# Side-chain changes at a nanobody's interface with an NTF2 domain

The target was a eukaryotic NTF2 domain-containing protein.

Target sequence: MEEQIDLVGKAFADHYYHLFDNDRPALSSLYKPSSMLTFEGHKRQGVEDITAKLTSLPFDQCRHVINTIDSQPSFSGGIVVFISGSLQLPGEEHHLRFSQMFHLIPMLEGNFYVQNDIFRLNYG

Starting nanobody, numbered sequentially along the chain: EVQLVESGGGLVKPGGSLRLSCAASGFTISRSYNAWFRQAPGKEREFVSAIERRGTIRYVDSVKGRFTISRDNAKNSLYLQMNSLRAEDTAVYYCAAVVGRPGRSGLTLYWGQGTLVTVSS

Predicted starting complex, target first:
């Protein structure tokens, strides 16, 4: 039970950042019209607006390095995933630290989509 | 259609070995997060081992040094080599994969039907 939630959370984070770092437009497949992204305080809702925000970010050729992943079940049959790590940008010697939360919701077919997505760069 | 089919379970004496196989169809196993779980009678399903998309491997402490996870991309299959088996390894072993399918949104956790491993004198 707890291990299944950990499996999904880890697999999701790996898949998400692989797409982000290598095929950012493909991230659209993880969201639904009800999904919401808050990126550094800026809110977007729905597949088109979220994808447009993510693809507009100046993170070409970035590499996410995951430090920690924590996963918990939620009341809606969902999974809350909290990630901390660093973001490496080309031409930058200093890594940016980040935190990100995903709330994954199961669908009838057994797949998970992102209902909520909150991303923060962590200064300091 | 995505399927995971486990095989290779059976009855084995303590100290023996078994090799479990998981044949994947409907997706490419090397592009997914792959894992083995097991469930002993009367207990919850527990994690055994995983191999990530990029090849990073994890094991539960109780099997480290005895079990080896691998995959064969040409055969689209996941394996678990189990050596030095103990009575506490008796369980139904399940193959699992988290997969993003073309033409479908999101990621899906798929399970096989399981293969029984019995370690007994």

All structures and binding outcomes here were predicted from models of the interface, and none was measured.

## CDR1 and CDR2 beside the target's N-terminal helix

In trial 1, the R54E change in the binder's CDR2 did not appreciably alter predicted affinity. R54 had no stable contact with the target, whereas the glutamate lay near target D14. This brought like charges together without adding a favorable contact, though any repulsion was apparently too weak to matter. The starting design remained the incumbent, the best design so far and the basis for the next change.

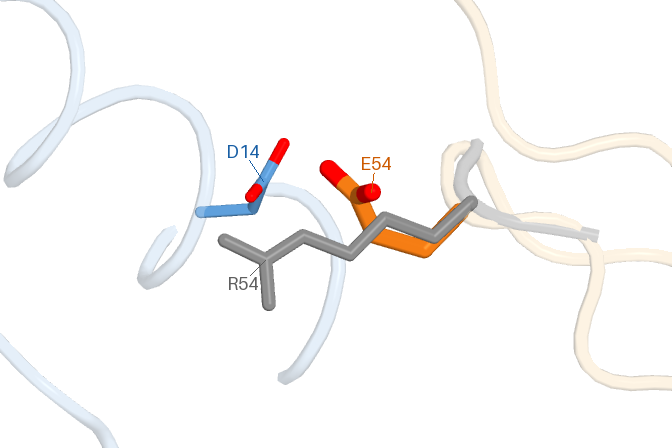
R54E near target D14, with the old binder laid onto the new pose, the old side chain in gray, the new one in orange and the target residue in blue. These views use one predicted model apiece and draw its polar contacts as dashes; the discussion ignores those that don't recur across predictions.

As for R58K in CDR2, trial 2 left the binder predicted to bind about as well as before. R58 sat close to the positively charged target K10, and so did the lysine. Exchanging one basic side chain for another presumably left the local electrostatics much the same, and the change was not kept.

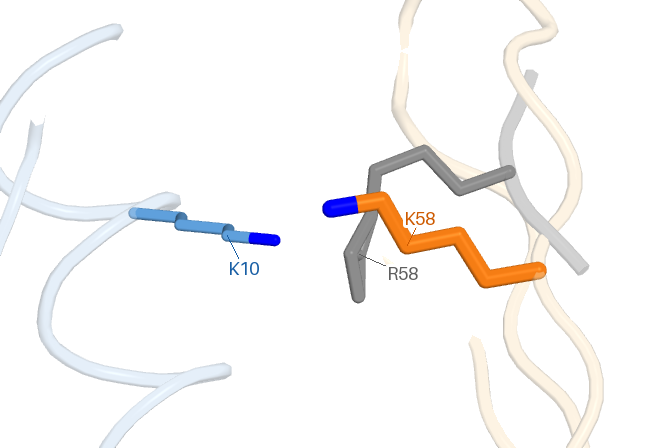
R58K beside target K10.

Modeling R53S, also in CDR2, suggested essentially unchanged binding in trial 3. The arginine only grazed target D14, H15 and H18, while the serine hydrogen-bonded to D14, including through its backbone. Other contacts shifted in both directions: binder R54 gained a hydrogen bond to the backbone of target H64, for example, and binder F37 lost its packing against target Q4. Gains and losses may have offset each other, and the incumbent stood.

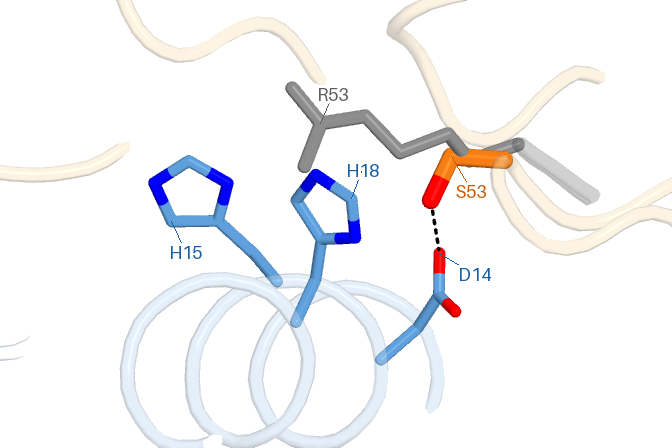
R53S with target D14, H15 and H18.

Trial 4 combined Y33L in CDR1 with R53Q, and the pair appeared to have no effect on predicted binding. Y33 had rested against target L7, K10 and A11, of which the smaller leucine kept L7 and A11. The glutamine packed against target A11 and D14 and hydrogen-bonded to the A11 backbone, while binder F47 gained contact with target L7. A closer fit at position 53 may have compensated for reduced packing at 33, but neither change was tested alone. Neither was carried forward.

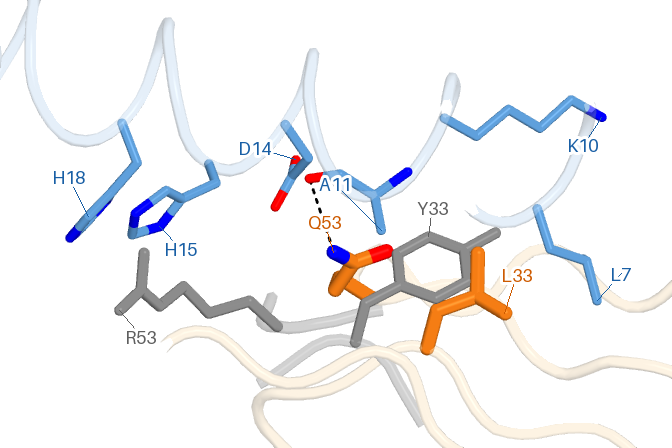
Y33L and R53Q with target L7, K10, A11, D14, H15 and H18.

In trial 5, it seemed that Y33W, when placed in the incumbent, was inconsequential for predicted binding. Tryptophan retained the tyrosine's contacts with target L7, K10 and A11 and extended to D14. Covering more of the helix with a larger ring was evidently not enough, and Y33 stayed.

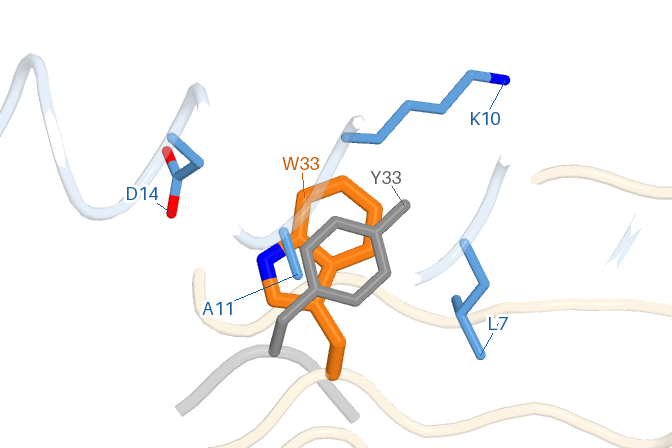
Y33W against target L7, K10, A11 and D14.

## Contacts across the three CDRs

In trial 6, the R53N change in CDR2 and the L107Q change in CDR3 together decreased predicted affinity. R53 had touched the target only lightly, but L107 had packed against target F12 and H15 and formed a main-chain hydrogen bond with F12's fellow aromatic residue, target F112. The variant could not be placed reliably on the target, so its contacts were unknown. Putting a polar amide into an aromatic environment was a plausible cause, especially as other changes at 53 had been tolerated, but the trial did not isolate it. Both changes were discarded.

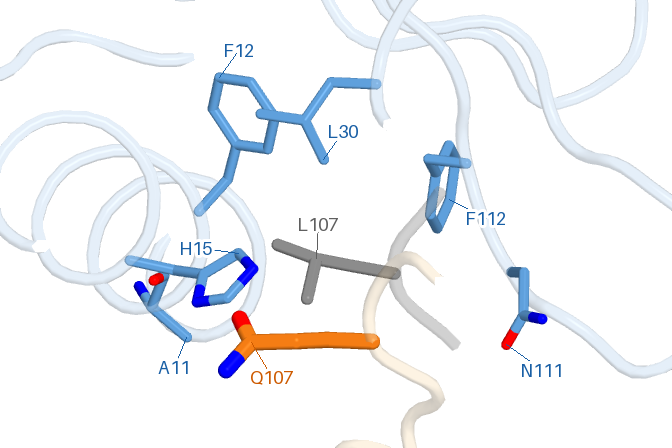
L107Q with target A11, F12, H15, L30, N111 and F112.

As for R58Q in trial 7, the binder ended up with about the same predicted affinity. The neutral glutamine replaced a like-charge approach to target K10 with a hydrogen bond, and binder T108 lost contact with target G110. Although the new pairing looked chemically more suitable, it brought no net benefit, and R58 was retained.

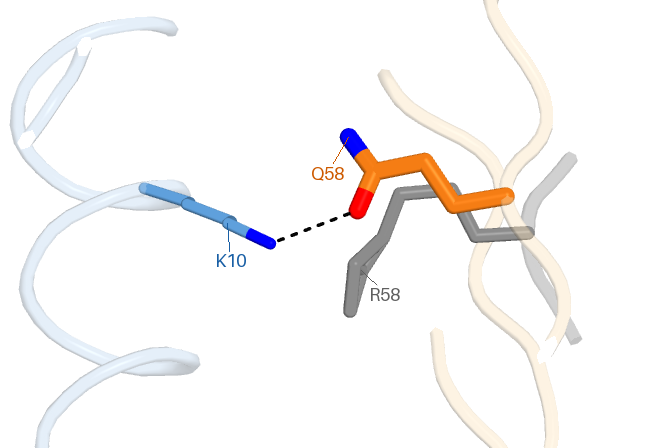
R58Q beside target K10.

Modeling S105G and T108I together in CDR3 suggested unchanged binding in trial 8. The backbone of S105 had hydrogen-bonded to target N111, whereas the glycine merely brushed target S29, L30 and N111 through Y113. Isoleucine lay against target G110 and N111 just as threonine had, consistent with their shared branched shape, and binder L109 lost contact with target V8. The added hydrophobic surface found no new partner, and the pair was not kept.

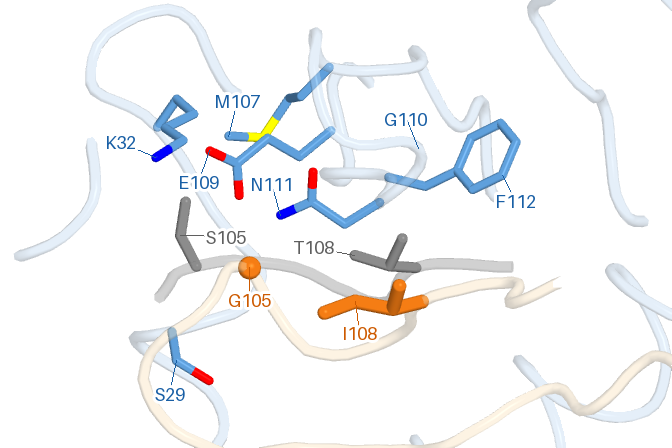
S105G and T108I with target S29, K32, M107 and E109 through F112.

In trial 9, Y33F in CDR1 appeared to improve predicted binding. Phenylalanine preserved the packing against target L7, K10 and A11 and added D14. Tryptophan had reached the same residues without benefit, so the contacts alone did not explain the gain. One possibility was that a compact, wholly nonpolar ring suited the surface around target L7 and A11 better than a ring bearing a hydroxyl or the bulkier indole. The Y33F design became the incumbent.

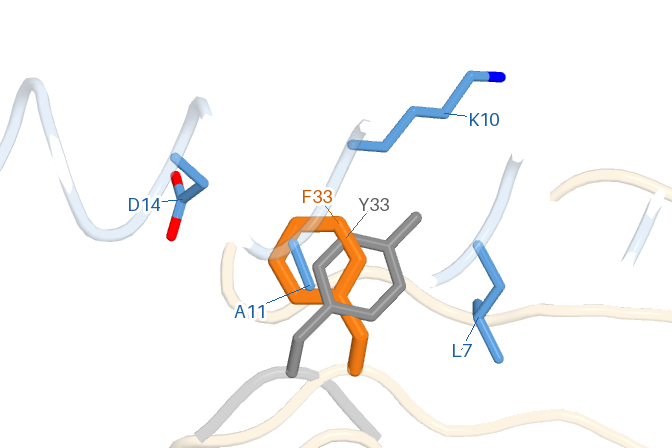
Y33F against target L7, K10, A11 and D14.

## CDR3 and the charged residues around the site

In trial 10, it seemed that R104K in CDR3 made little difference to the new incumbent's predicted binding. R104 had formed a salt bridge with target E109, while the lysine only skimmed target S29. A salt bridge between binder R58 and target E3 also disappeared, as did packing between binder L109 and target Q4. These ion pairs may have contributed little, as is common where water competes for exposed charges. The incumbent was unchanged.

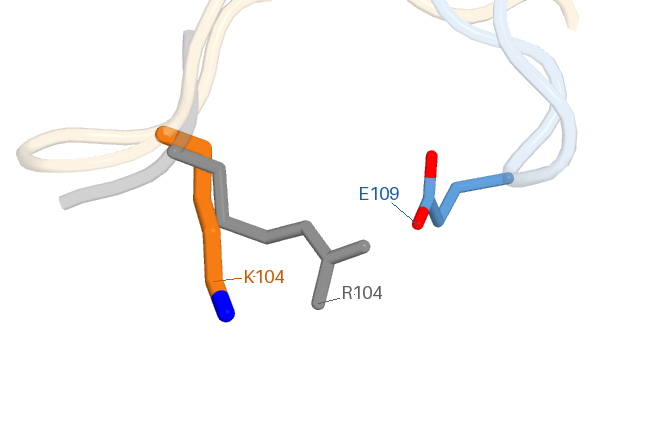
R104K with target E109.

Within CDR3, the P102R and R104F changes of trial 11 increased predicted affinity. P102 had made no persistent contact, but the new arginine packed against target D23 and formed a salt bridge with it. The phenylalanine at 104 gave up the bridge to target E109 and made only glancing contact with S29. Pairing with D23 was the most visible explanation, although removing a proline could also have reshaped the loop, and neither change was tested alone. Both joined Y33F in the incumbent.

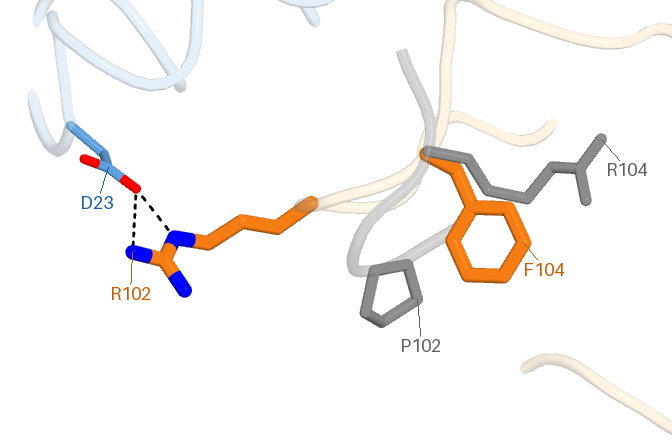
P102R and R104F with target D23, the old binder laid onto the new pose.

As for R101E and L109I, combined in CDR3 in trial 12, the binder ended up with weaker predicted binding. Position 101 grazed target H15 before and after, and position 109 stayed against target Q4, so the contacts offered no clear explanation. The charge reversal may have been unwelcome near an acidic surface, or isoleucine's branching close to the backbone may have fitted less well. The two effects could not be separated, and both changes were dropped.

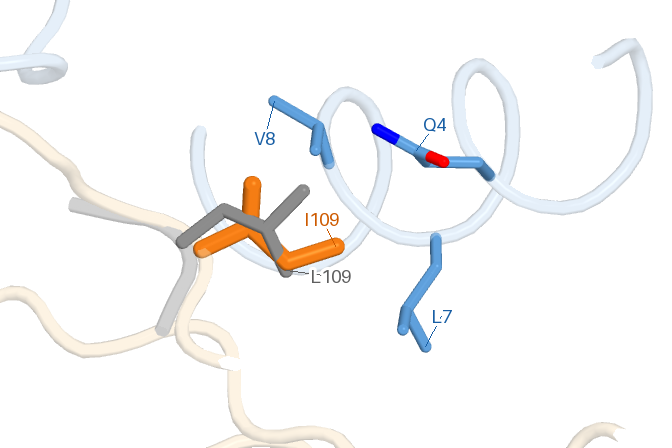
L109I with target Q4, L7 and V8.

Modeling R58K again in trial 13, now in the updated incumbent, suggested unchanged binding. Here the CDR2 arginine formed a salt bridge with target E3 while lying near target K10, and the lysine held no lasting contact with either. Losing an attraction along with a repulsion may have evened out, or the position may simply have mattered little, as the earlier trials there implied. R58 stayed.

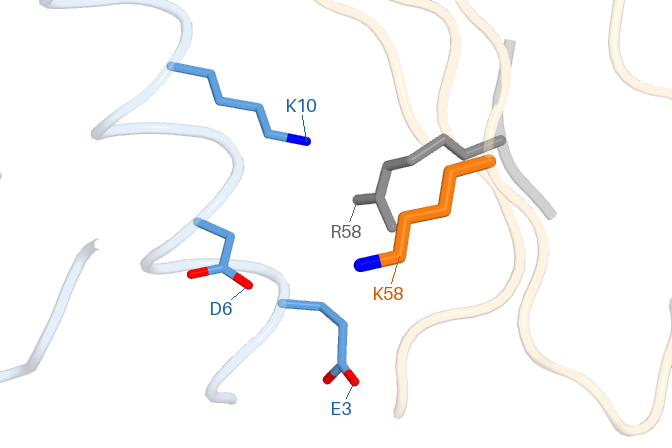
R58K with target E3, D6 and K10.

## CDR3 between the target's helix and strand

In trial 14, V98I near the start of CDR3 appeared to improve predicted binding. Both side chains packed against target L7, V8 and A11, so isoleucine's extra carbon probably filled this nonpolar patch more completely. Elsewhere, binder A50 gained contact with target L7, binder R102 reached target L19, and the backbone of binder R101 hydrogen-bonded to target H15. Binder F33 lost contact with target L7, and binder S105 lost its hydrogen bond to target N111. Some of the gain may therefore have come from a wider resettling of the interface. V98I was carried forward.

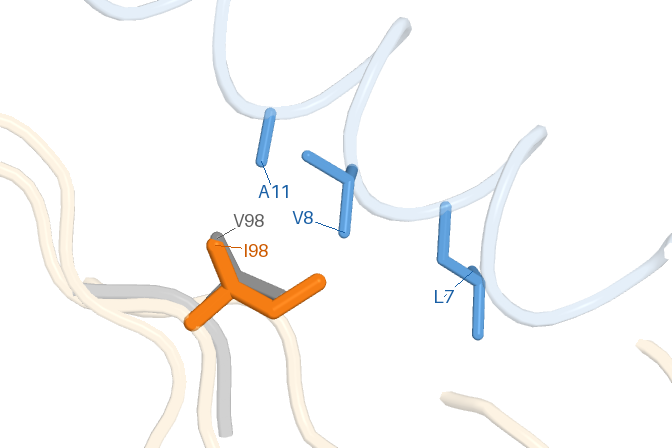
V98I against target L7, V8 and A11.

In trial 15, it seemed that L109Y, when placed in the incumbent, was strongly unfavorable to predicted binding. The leucine had packed against target Q4 while its backbone hydrogen-bonded to that of target G110. Tyrosine kept the Q4 contact and reached target V8, but the main-chain bond was lost, along with packing of binder W111 against target Q4 and of binder R102 against target L19. The larger ring probably pushed CDR3 out of position, at a cost that outweighed its new contact. L109 was retained.

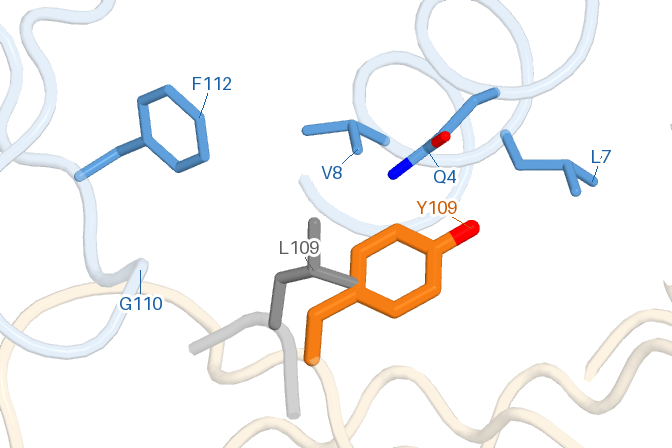
L109Y with target Q4, L7, V8, G110 and F112.

In trial 16, the L107F change greatly decreased predicted affinity. L107 had nestled against target A11 and F12, with its backbone hydrogen-bonded to that of target F112. Modeling gave no trustworthy arrangement for the variant, so its contacts could not be read. Because phenylalanine is also hydrophobic, the result pointed to a restriction on size or shape. Together with the less conclusive trial containing L107Q, it suggested a site suited to a medium-sized aliphatic side chain. The incumbent stood.

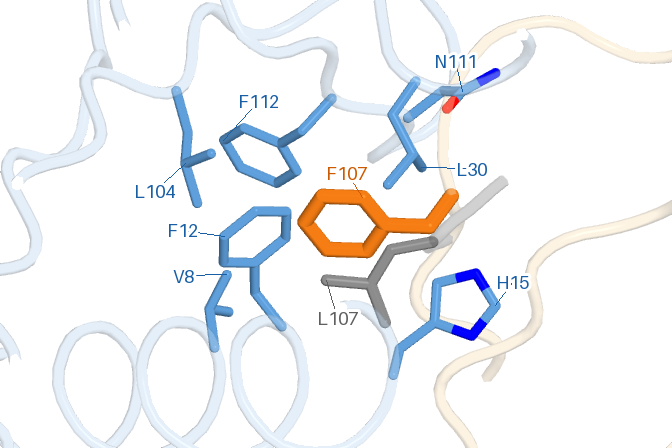
L107F with target V8, F12, H15, L30, L104, N111 and F112.

As for S105R in trial 17, the binder ended up with better predicted binding. In the incumbent, the serine had only slight contact with target N111, whereas the longer, positively charged arginine formed a salt bridge with target E109. The backbone of binder F104 also gained a hydrogen bond to target N111, and binder R102 gained packing against target D23. Since losing a bridge to E109 from position 104 had cost little, the benefit may have depended on the geometry at 105 or on these accompanying contacts. S105R was kept.

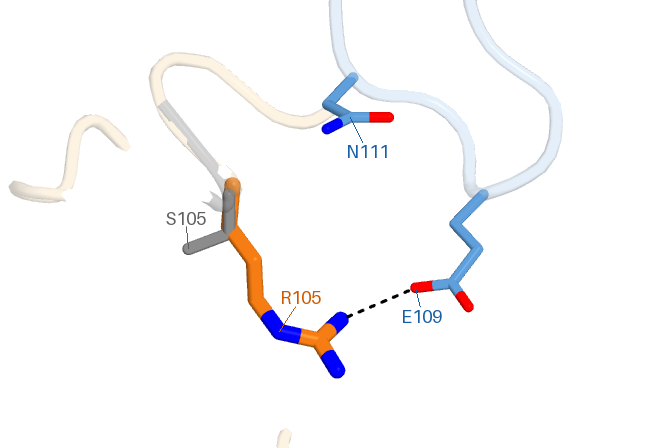
S105R with target E109 and N111.

## The interface as a whole

The best design carried Y33F, V98I, P102R, R104F and S105R. It was predicted to bind far better than the starting nanobody, and its interface was modeled with confidence.

Final nanobody: EVQLVESGGGLVKPGGSLRLSCAASGFTISRSFNAWFRQAPGKEREFVSAIERRGTIRYVDSVKGRFTISRDNAKNSLYLQMNSLRAEDTAVYYCAAIVGRRGFRGLTLYWGQGTLVTVSS

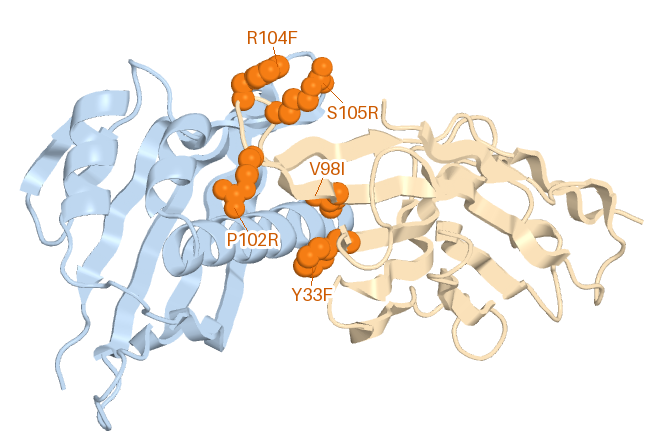
The whole final complex, with the target in pale blue, the binder in pale orange and the side chains that differ from the start as orange spheres.

The predictions favored closely fitted nonpolar side chains along the target's N-terminal helix: phenylalanine at binder position 33 against target K10, A11 and D14, isoleucine at 98 against target L7, V8 and A11, and leucine at 107 against target A11 and F12. They also favored leucine at 109, with the backbones of binder L107 and L109 bonded to those of target F112 and G110, respectively. Binder framework residues F37, F47 and W111 covered the start of the helix but were never varied.

Around this core, the predictions favored arginines within reach of acidic target residues: at binder position 105 for E109 and, in combination with F104, at 102 for D23. Binder E52, R53 and R58 formed salt bridges with target K10, D14 and E3, respectively, although no single change tried at 53, 54 or 58 shifted predicted binding appreciably. The changes to avoid were, above all, aromatic replacements at 107 and 109, followed by the pairs R53N with L107Q and R101E with L109I.